# Side-chain substitutions in a minibinder against a probable acyl carrier protein

The target was a probable acyl carrier protein.

Target sequence: MTDQQLDYQVTVEELSALMKRTAGVHVDPVTLRQQADDGFDTFGLDSLGLLGIVAELEKRYGLGLPEQAERCKTPADFLALVNGALKTGV

Starting binder sequence: NSDDLDEDIKFFLRTMRKFFKRFEEIRREGRGGDEAEAERLLQRLVEILVRFIRLFLEDLANQ

Co-folded model of the target and the binder:
Amino acid sequence: MTDQQLDYQVTVEELSALMKRTAGVHVDPVTLRQQADDGFDTFGLDSLGLLGIVAELEKRYGLGLPEQAERCKTPADFLALVNGALKTGV
Amino acid sequence: NSDDLDEDIKFFLRTMRKFFKRFEEIRREGRGGDEAEAERLLQRLVEILVRFIRLFLEDLANQ
Repeated sequence: MTDQQLDYQVTVEELSALMKRTAGVHVDPVTLRQQADDGFDTFGLDSLGLLGIVAELEKRYGLGLPEQAERCKTPADFLALVNGALKTGV
Repeated sequence: NSDDLDEDIKFFLRTMRKFFKRFEEIRREGRGGDEAEAERLLQRLVEILVRFIRLFLEDLANQ
């Protein structure tokens, strides 16, 4: 395993960075982790912003993510769905 | 190489199509009757597209 073996797992830190970089939504990873069961709209992320995050992840990992990822309501659901998809390699 | 660039362009165009499709869905669901709401939605779409285009261009520059 390389020292970068976590390439196929999206963390709360990575999600926080993606929300900032692709959608302009600013939430720190500690808050995001503590409130991961709250809706994305609570953080100011709408479904257009979520689509942008999905698109960037699909490009970054070279995989097509399920369409359900674009419609997740909470960070916890999003991370579970995306990481499940990355784990299976499809 | 030209295959990688072609795939990046296809990815970008497909993603743009998804953005516009989602924008239309949101407008239909919201009944689009409020001018201020319509302007906010459009401005939101523009902001996201600009950020996505910038990221796409940065990836192209690194080829």

Nothing here was measured: the structures were computed, and changes in binding reflect how a prediction model rated each variant's interface.

## D8E + F56Y

The first mutant, D8E + F56Y, ranked far lower than the starting design. Asp8 in the binder's first helix and Phe56 in its second had only grazed the target's Lys59. Adding a methylene to one and a hydroxyl to the other left the model unable to place the binder reliably, which such marginal contacts did not explain.

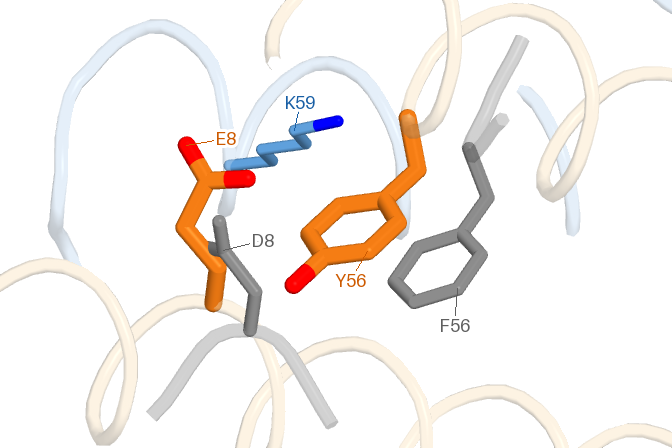
D8E + F56Y beside target Lys59, with old side chains in gray, new ones in orange and target residues in blue. Each close-up shows one of several predicted models, with close polar atoms joined by dashes; some don't hold up in repeat predictions, and the text doesn't count them.

## F56D

F56D was predicted to bind worse than the starting design. The new aspartate formed a salt bridge with target Lys59, but three contacts disappeared elsewhere: binder Phe11 with target Ala55, binder Phe19 with target Leu48, and binder Arg51 with target Gly24. An exposed ion pair was perhaps poor compensation for whatever support the ring had given the binder's helices.

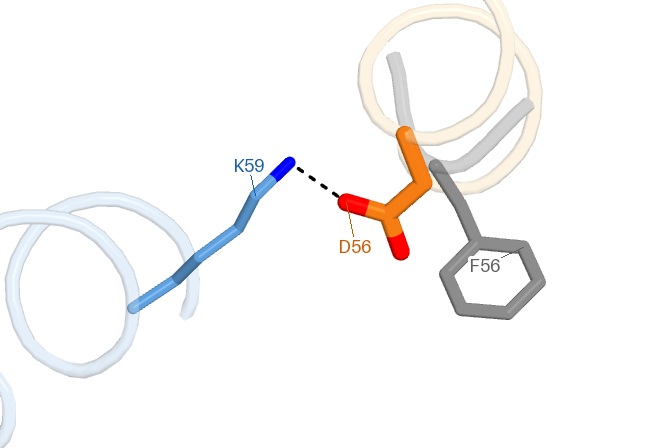
F56D with target Lys59.

## F23V + L41M

Combining F23V with L41M was predicted to be very harmful. Both binder residues had sat at the fringe of target Leu48. Met41 stayed there, while the smaller Val23 made no lasting contact, and binder Phe19 lost its hold on target Leu48 and Gly52. Removing the neighboring ring may have unsettled Phe19, though the two substitutions were not separated.

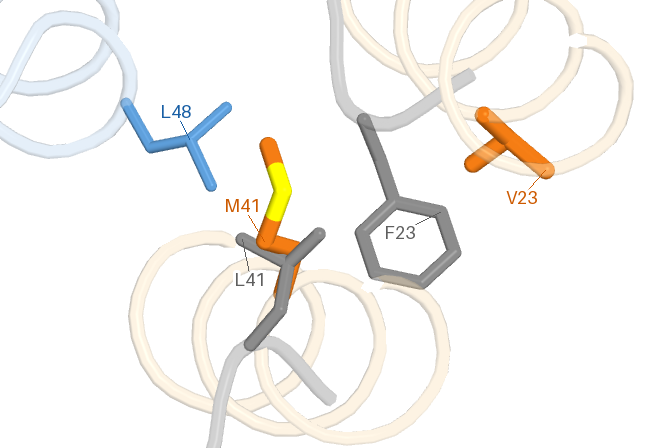
F23V + L41M around target Leu48.

## R51F + D59Q

R51F + D59Q ranked far below the starting design. In the binder's second helix, Arg51 had lain along target Thr22, Ala23 and Gly24, and Asp59 had paired with target Lys59 despite the like charge of target Glu56 nearby. With both binder charges removed and a rigid ring at position 51, no dependable binding arrangement emerged. Either change could have been responsible.

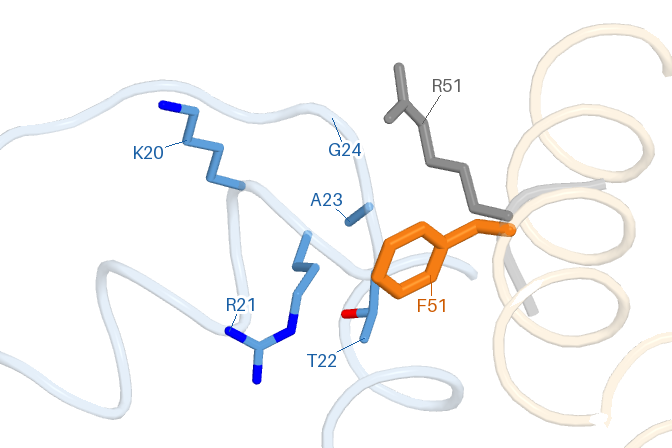
R51F overlaid on the earlier design's pose, beside target Lys20 through Gly24.

## I26P + L41Y

The I26P + L41Y mutant was predicted to bind much worse. Binder Ile26 had been one of several side chains surrounding target Leu48, with binder Leu41 at the edge of that group. The mutant's placement was uncertain. Proline lacks the backbone NH that a helix needs, making it a plausible culprit, but the bulky tyrosine could also have interfered.

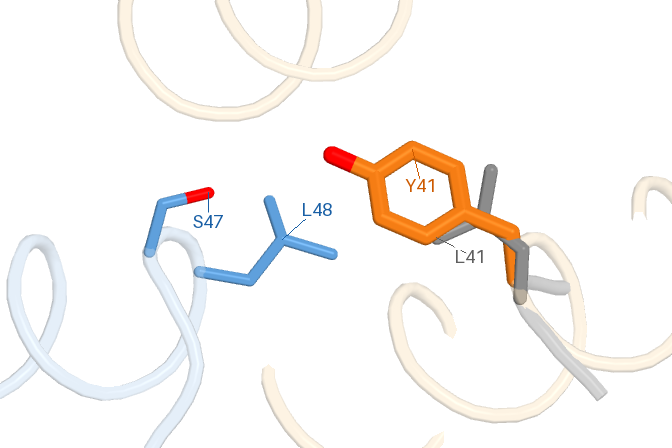
L41Y near target Ser47 and Leu48.

## R44V + F56I

A large drop in rank followed R44V + F56I. Binder Arg44 had formed a salt bridge with Asp46 in a target loop and a hydrogen bond to the backbone of target Ala23. Valine could do neither, and the model found no convincing complex. The lost arginine was the more obvious suspect, although replacing binder Phe56 may have contributed.

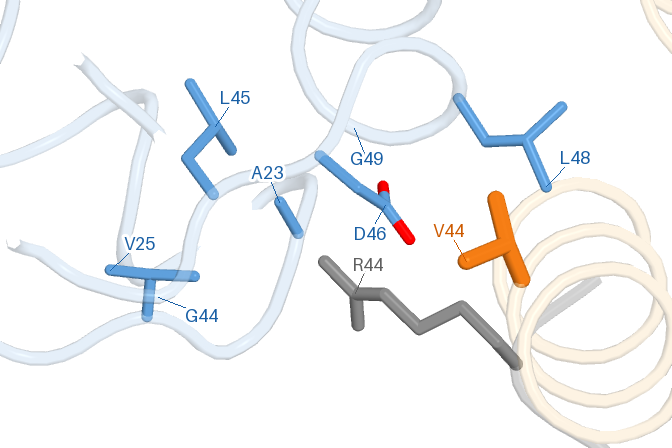
R44V superimposed on the earlier pose, among target residues including Ala23, Asp46 and Leu48.

## F23L + R51E

F23L + R51E was also predicted to be strongly harmful. It trimmed the binder's ring near target Leu48 and reversed the charge lying against target Thr22 through Gly24. The resulting model was too uncertain to show new contacts or to assign the damage to either substitution.

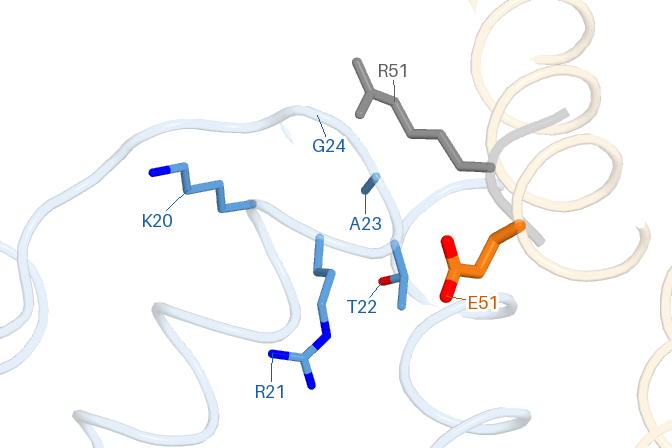
R51E laid onto the earlier pose, next to target Lys20 through Gly24.

## F19T + R51Y

With F19T + R51Y, the design ranked far lower and had no well-defined position on the target. Binder Phe19 had covered target Leu48, Leu51 and Gly52, where glycine's missing side chain left room for a ring. Threonine was probably too small and polar to replace it, but the simultaneous tyrosine at binder position 51 confounded that reading.

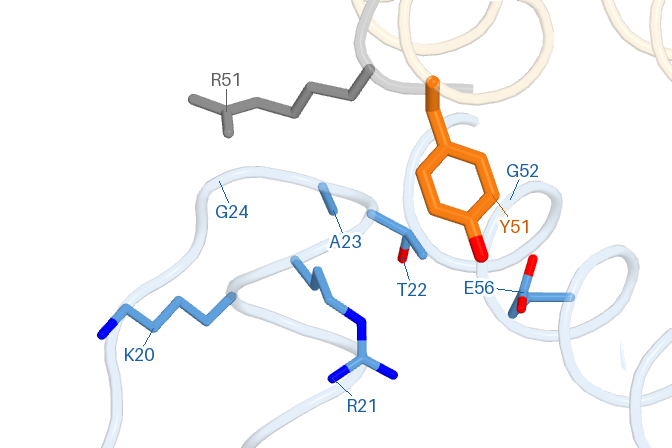
F19T + R51Y set on the earlier pose, showing Tyr51 with target Lys20 through Gly24, Gly52 and Glu56.

## R51D

On its own, R51D was predicted to bind far worse, with no reliable docking. The arginine had faced target Thr22 through Gly24, near the end of a helix, where backbone carbonyls tend to be exposed. Aspartate would bring a negative charge to those oxygens and no hydrogen-bond donor, a likely reason for the result.

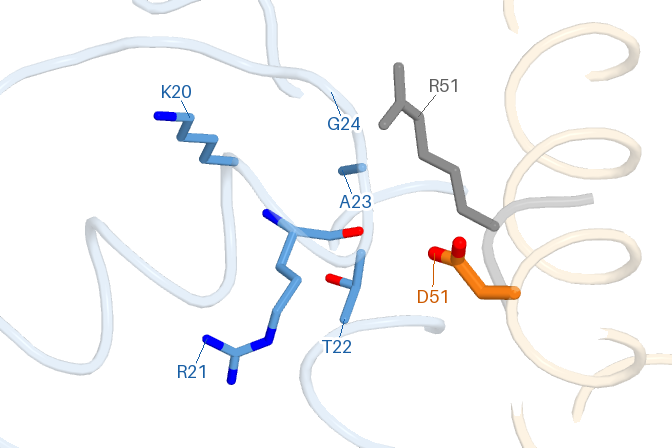
R51D placed on the earlier pose, alongside target Lys20 through Gly24.

## R22L + L41F

R22L + L41F ranked well below the starting design, a large loss. Binder Arg22, in the first helix, had hydrogen-bonded to target Ser47 while resting against target Leu48 and Leu51. Substituting leucine there and enlarging binder Leu41 added hydrophobic character around this greasy patch, yet the complex could not be modelled with any certainty.

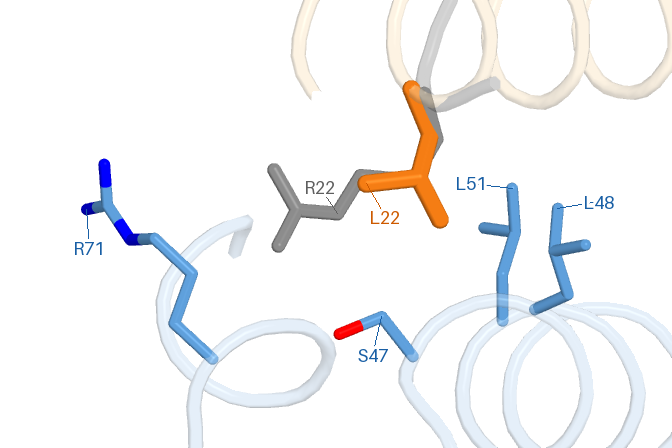
R22L with target Ser47, Leu48, Leu51 and Arg71.

## R22L

R22L alone was predicted to be severely harmful, so it could account for the preceding result without L41F. Again the binder's position was unresolved. Leucine removed a possible repulsion from target Arg71, but could not hydrogen-bond to target Ser47. The site apparently needed both parts of arginine, the long aliphatic stem and the polar tip.

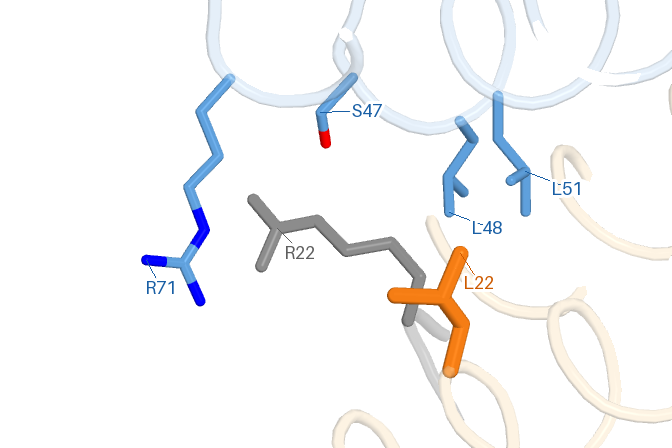
The single R22L substitution near target Ser47, Leu48, Leu51 and Arg71.

## R51N

R51N ranked higher than the starting design and became the best design so far. Where arginine had stretched across three target residues, asparagine sat against target Thr22 and hydrogen-bonded to its backbone. Binder Ile48 gained contact with target Ala23, and binder Leu55 with target Glu56, while binder Thr15 and Phe19 lost contact with target Ala55 and Leu48, respectively.

The short side chain may have let the second helix settle more snugly. Since the similarly sized aspartate had ranked far lower, the neutral amide and its ability to donate a hydrogen bond probably mattered.

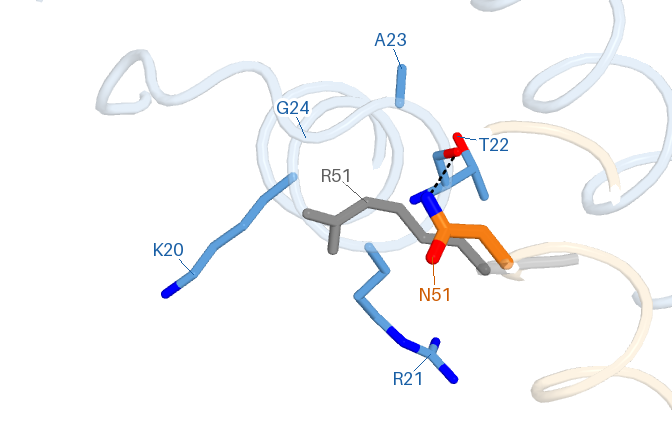
R51N beside target Lys20 through Gly24.

## R44E

Added to the R51N design, R44E was predicted to bind far worse, and the model no longer settled on a complex. Glutamate could not donate the hydrogen bond to target Ala23 and would repel target Asp46, the arginine's former partner. This single substitution supported the view that binder Arg44 was an anchor.

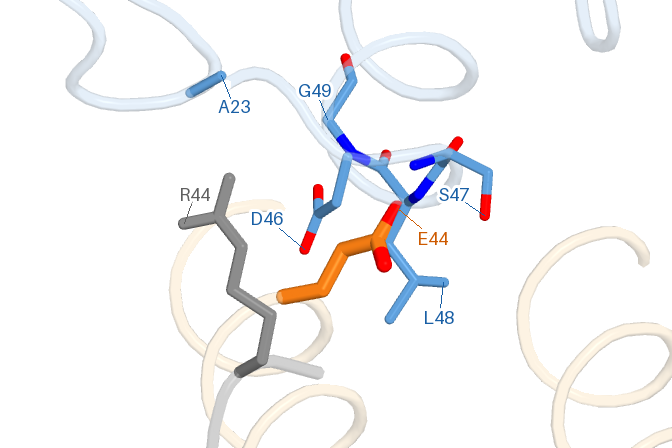
R44E mapped onto the earlier pose, with target Ala23 and Asp46 through Gly49.

## R44E + F52Y

R44E + F52Y ranked far lower than the R51N design. Here binder Glu44 touched target Leu48 but sat close to the like charge of target Asp46, and binder Tyr52 kept the phenylalanine's contact with target Ala55. The first helix seemed to have slid: its Phe11 left target Ala55 and Lys59 for Gly62 and Leu63, and its Lys21 paired with target Glu67. These new contacts evidently did not make up for the lost ones.

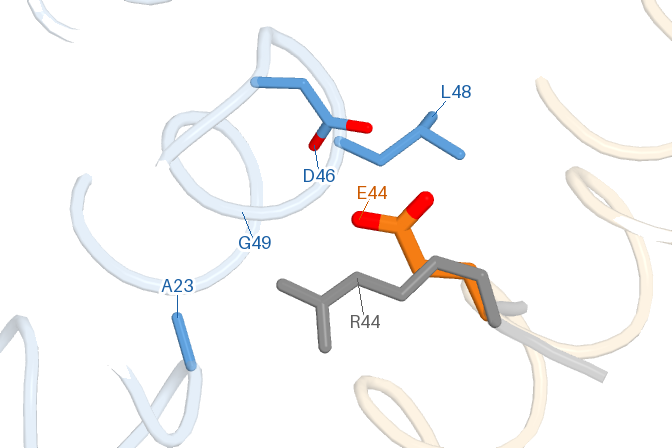
R44E with target Ala23, Asp46, Leu48 and Gly49.

## F11I + F52Y

The prediction for F11I + F52Y was much worse binding than for the R51N design. Both binder rings had rested on target Ala55, with Phe11 also reaching target Lys59. Tyr52 held its contact, but Ile11 had no persistent partner. The shorter, branched side chain probably could not span the gap to the target helix.

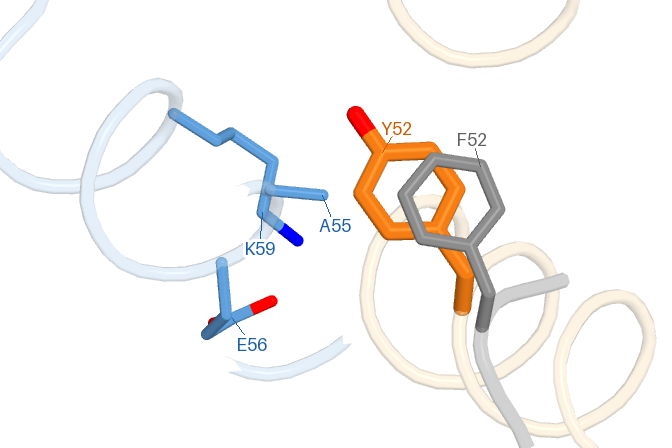
F52Y near target Ala55, Glu56 and Lys59.

## F52Y

By itself, F52Y ranked lower than the R51N design, though less drastically than with F11I, suggesting that the isoleucine had carried its own cost. The tyrosine only brushed target Ala55 and Glu56, whereas phenylalanine had sat firmly on Ala55. The added hydroxyl may have been awkward to accommodate at this nonpolar contact.

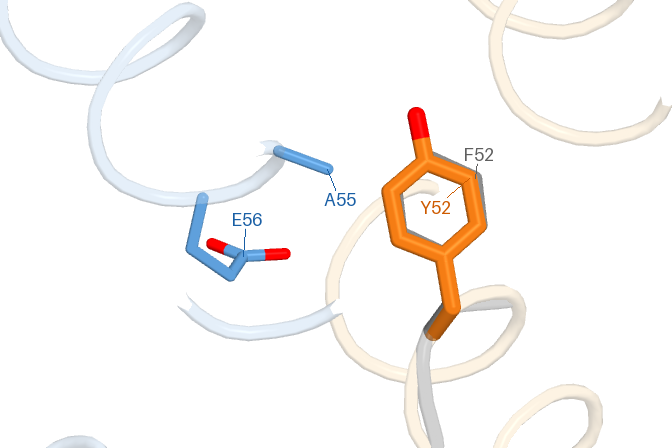
F52Y with target Ala55 and Glu56.

## R22E + R44A

R22E + R44A was predicted to be very harmful to the R51N design and yielded no trustworthy arrangement. It removed both binder arginines that had engaged target Asp46 and Ser47. Glutamate at position 22 might have attracted target Arg71, but no rescue appeared, consistent with the single substitutions at these two positions.

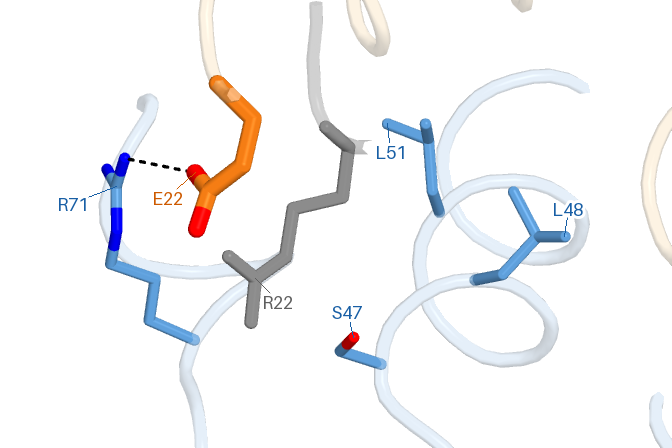
R22E near target Ser47, Leu48, Leu51 and Arg71.

## D8S + L41D

D8S + L41D was predicted to bind better than the R51N design and was carried forward as the best design so far. The old binder residues had only skimmed target Lys59 and Leu48, respectively, and neither replacement made a sustained contact. Target Arg71 was no longer close to binder Arg22 or paired with binder Glu25, so a repulsion and a salt bridge vanished together. The contacts did not clearly explain the gain, and neither substitution could be credited separately.

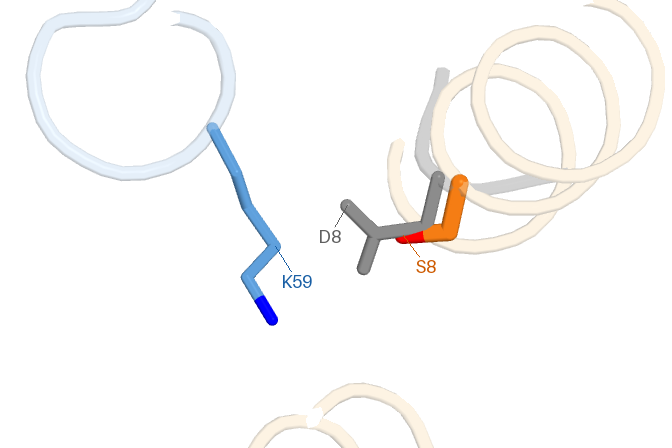
D8S beside target Lys59.

## F11I + R44E

F11I + R44E ranked far below the design carrying D8S, L41D and R51N. Binder Ile11 retained target Lys59 but lost Ala55, while binder Glu44 traded the salt bridge and backbone hydrogen bond for contact with target Leu48 and a like charge beside Asp46. Binder Asp41 now touched target Leu48, and binder Asn51 bonded to the backbone of target Arg21, but binder Phe19, Arg22 and Ile48 each lost a contact. The charge reversal, very harmful alone earlier, was probably enough to explain the fall.

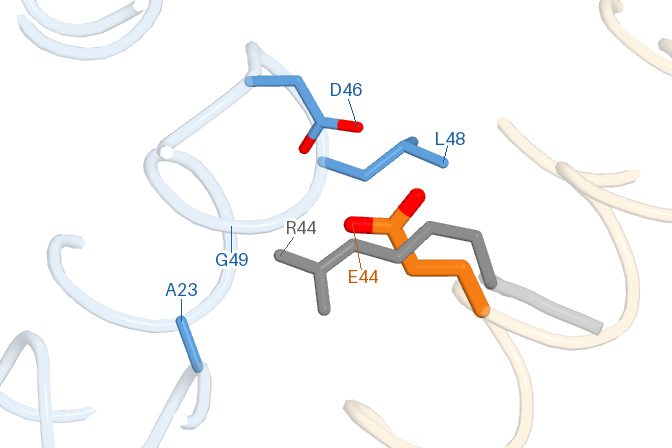
R44E among target Ala23, Asp46, Leu48 and Gly49.

## The best design and what the target favored

The best design overall carried D8S + L41D + R51N. It ranked far higher than the start, and its interface was predicted with confidence.

Final binder sequence: NSDDLDESIKFFLRTMRKFFKRFEEIRREGRGGDEAEAERDLQRLVEILVNFIRLFLEDLANQ

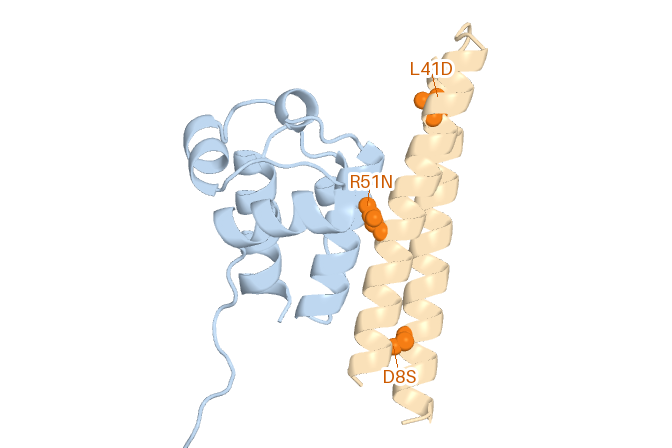
The whole final complex, with the target in pale blue, the binder in pale orange and side chains that differ from the start as orange spheres.

The predictions favored a hydrophobic center on the target helix running from Leu48 to Ala55. Binder Ile26, Leu45 and Ile48 surrounded target Leu48, binder Phe19 covered target Leu51 and Gly52, and binder Phe11 and Phe52 met target Ala55. Phenylalanine was preferred to tyrosine at position 52 and probably to isoleucine at position 11.

Around that center, the predictions favored specific hydrogen-bond donors: binder Arg22 for target Ser47, binder Arg44 for target Asp46 and the Ala23 backbone, and a small neutral amide at binder position 51 for the Thr22 backbone. Binder Lys18 also paired with target Glu58 and Glu70 throughout the starting and final models, though it was never varied. Peripheral binder positions 8 and 41 accepted small polar residues together.

The changes to avoid, on these predictions, were an acid at binder position 44 or 51, leucine in place of Arg22, and trading the Phe56 ring for a salt bridge. Every mutant that shrank binder Phe19 or Phe23, put proline at position 26 or put a ring at position 51 also ranked far lower, but those warnings were less certain because each came with a second substitution.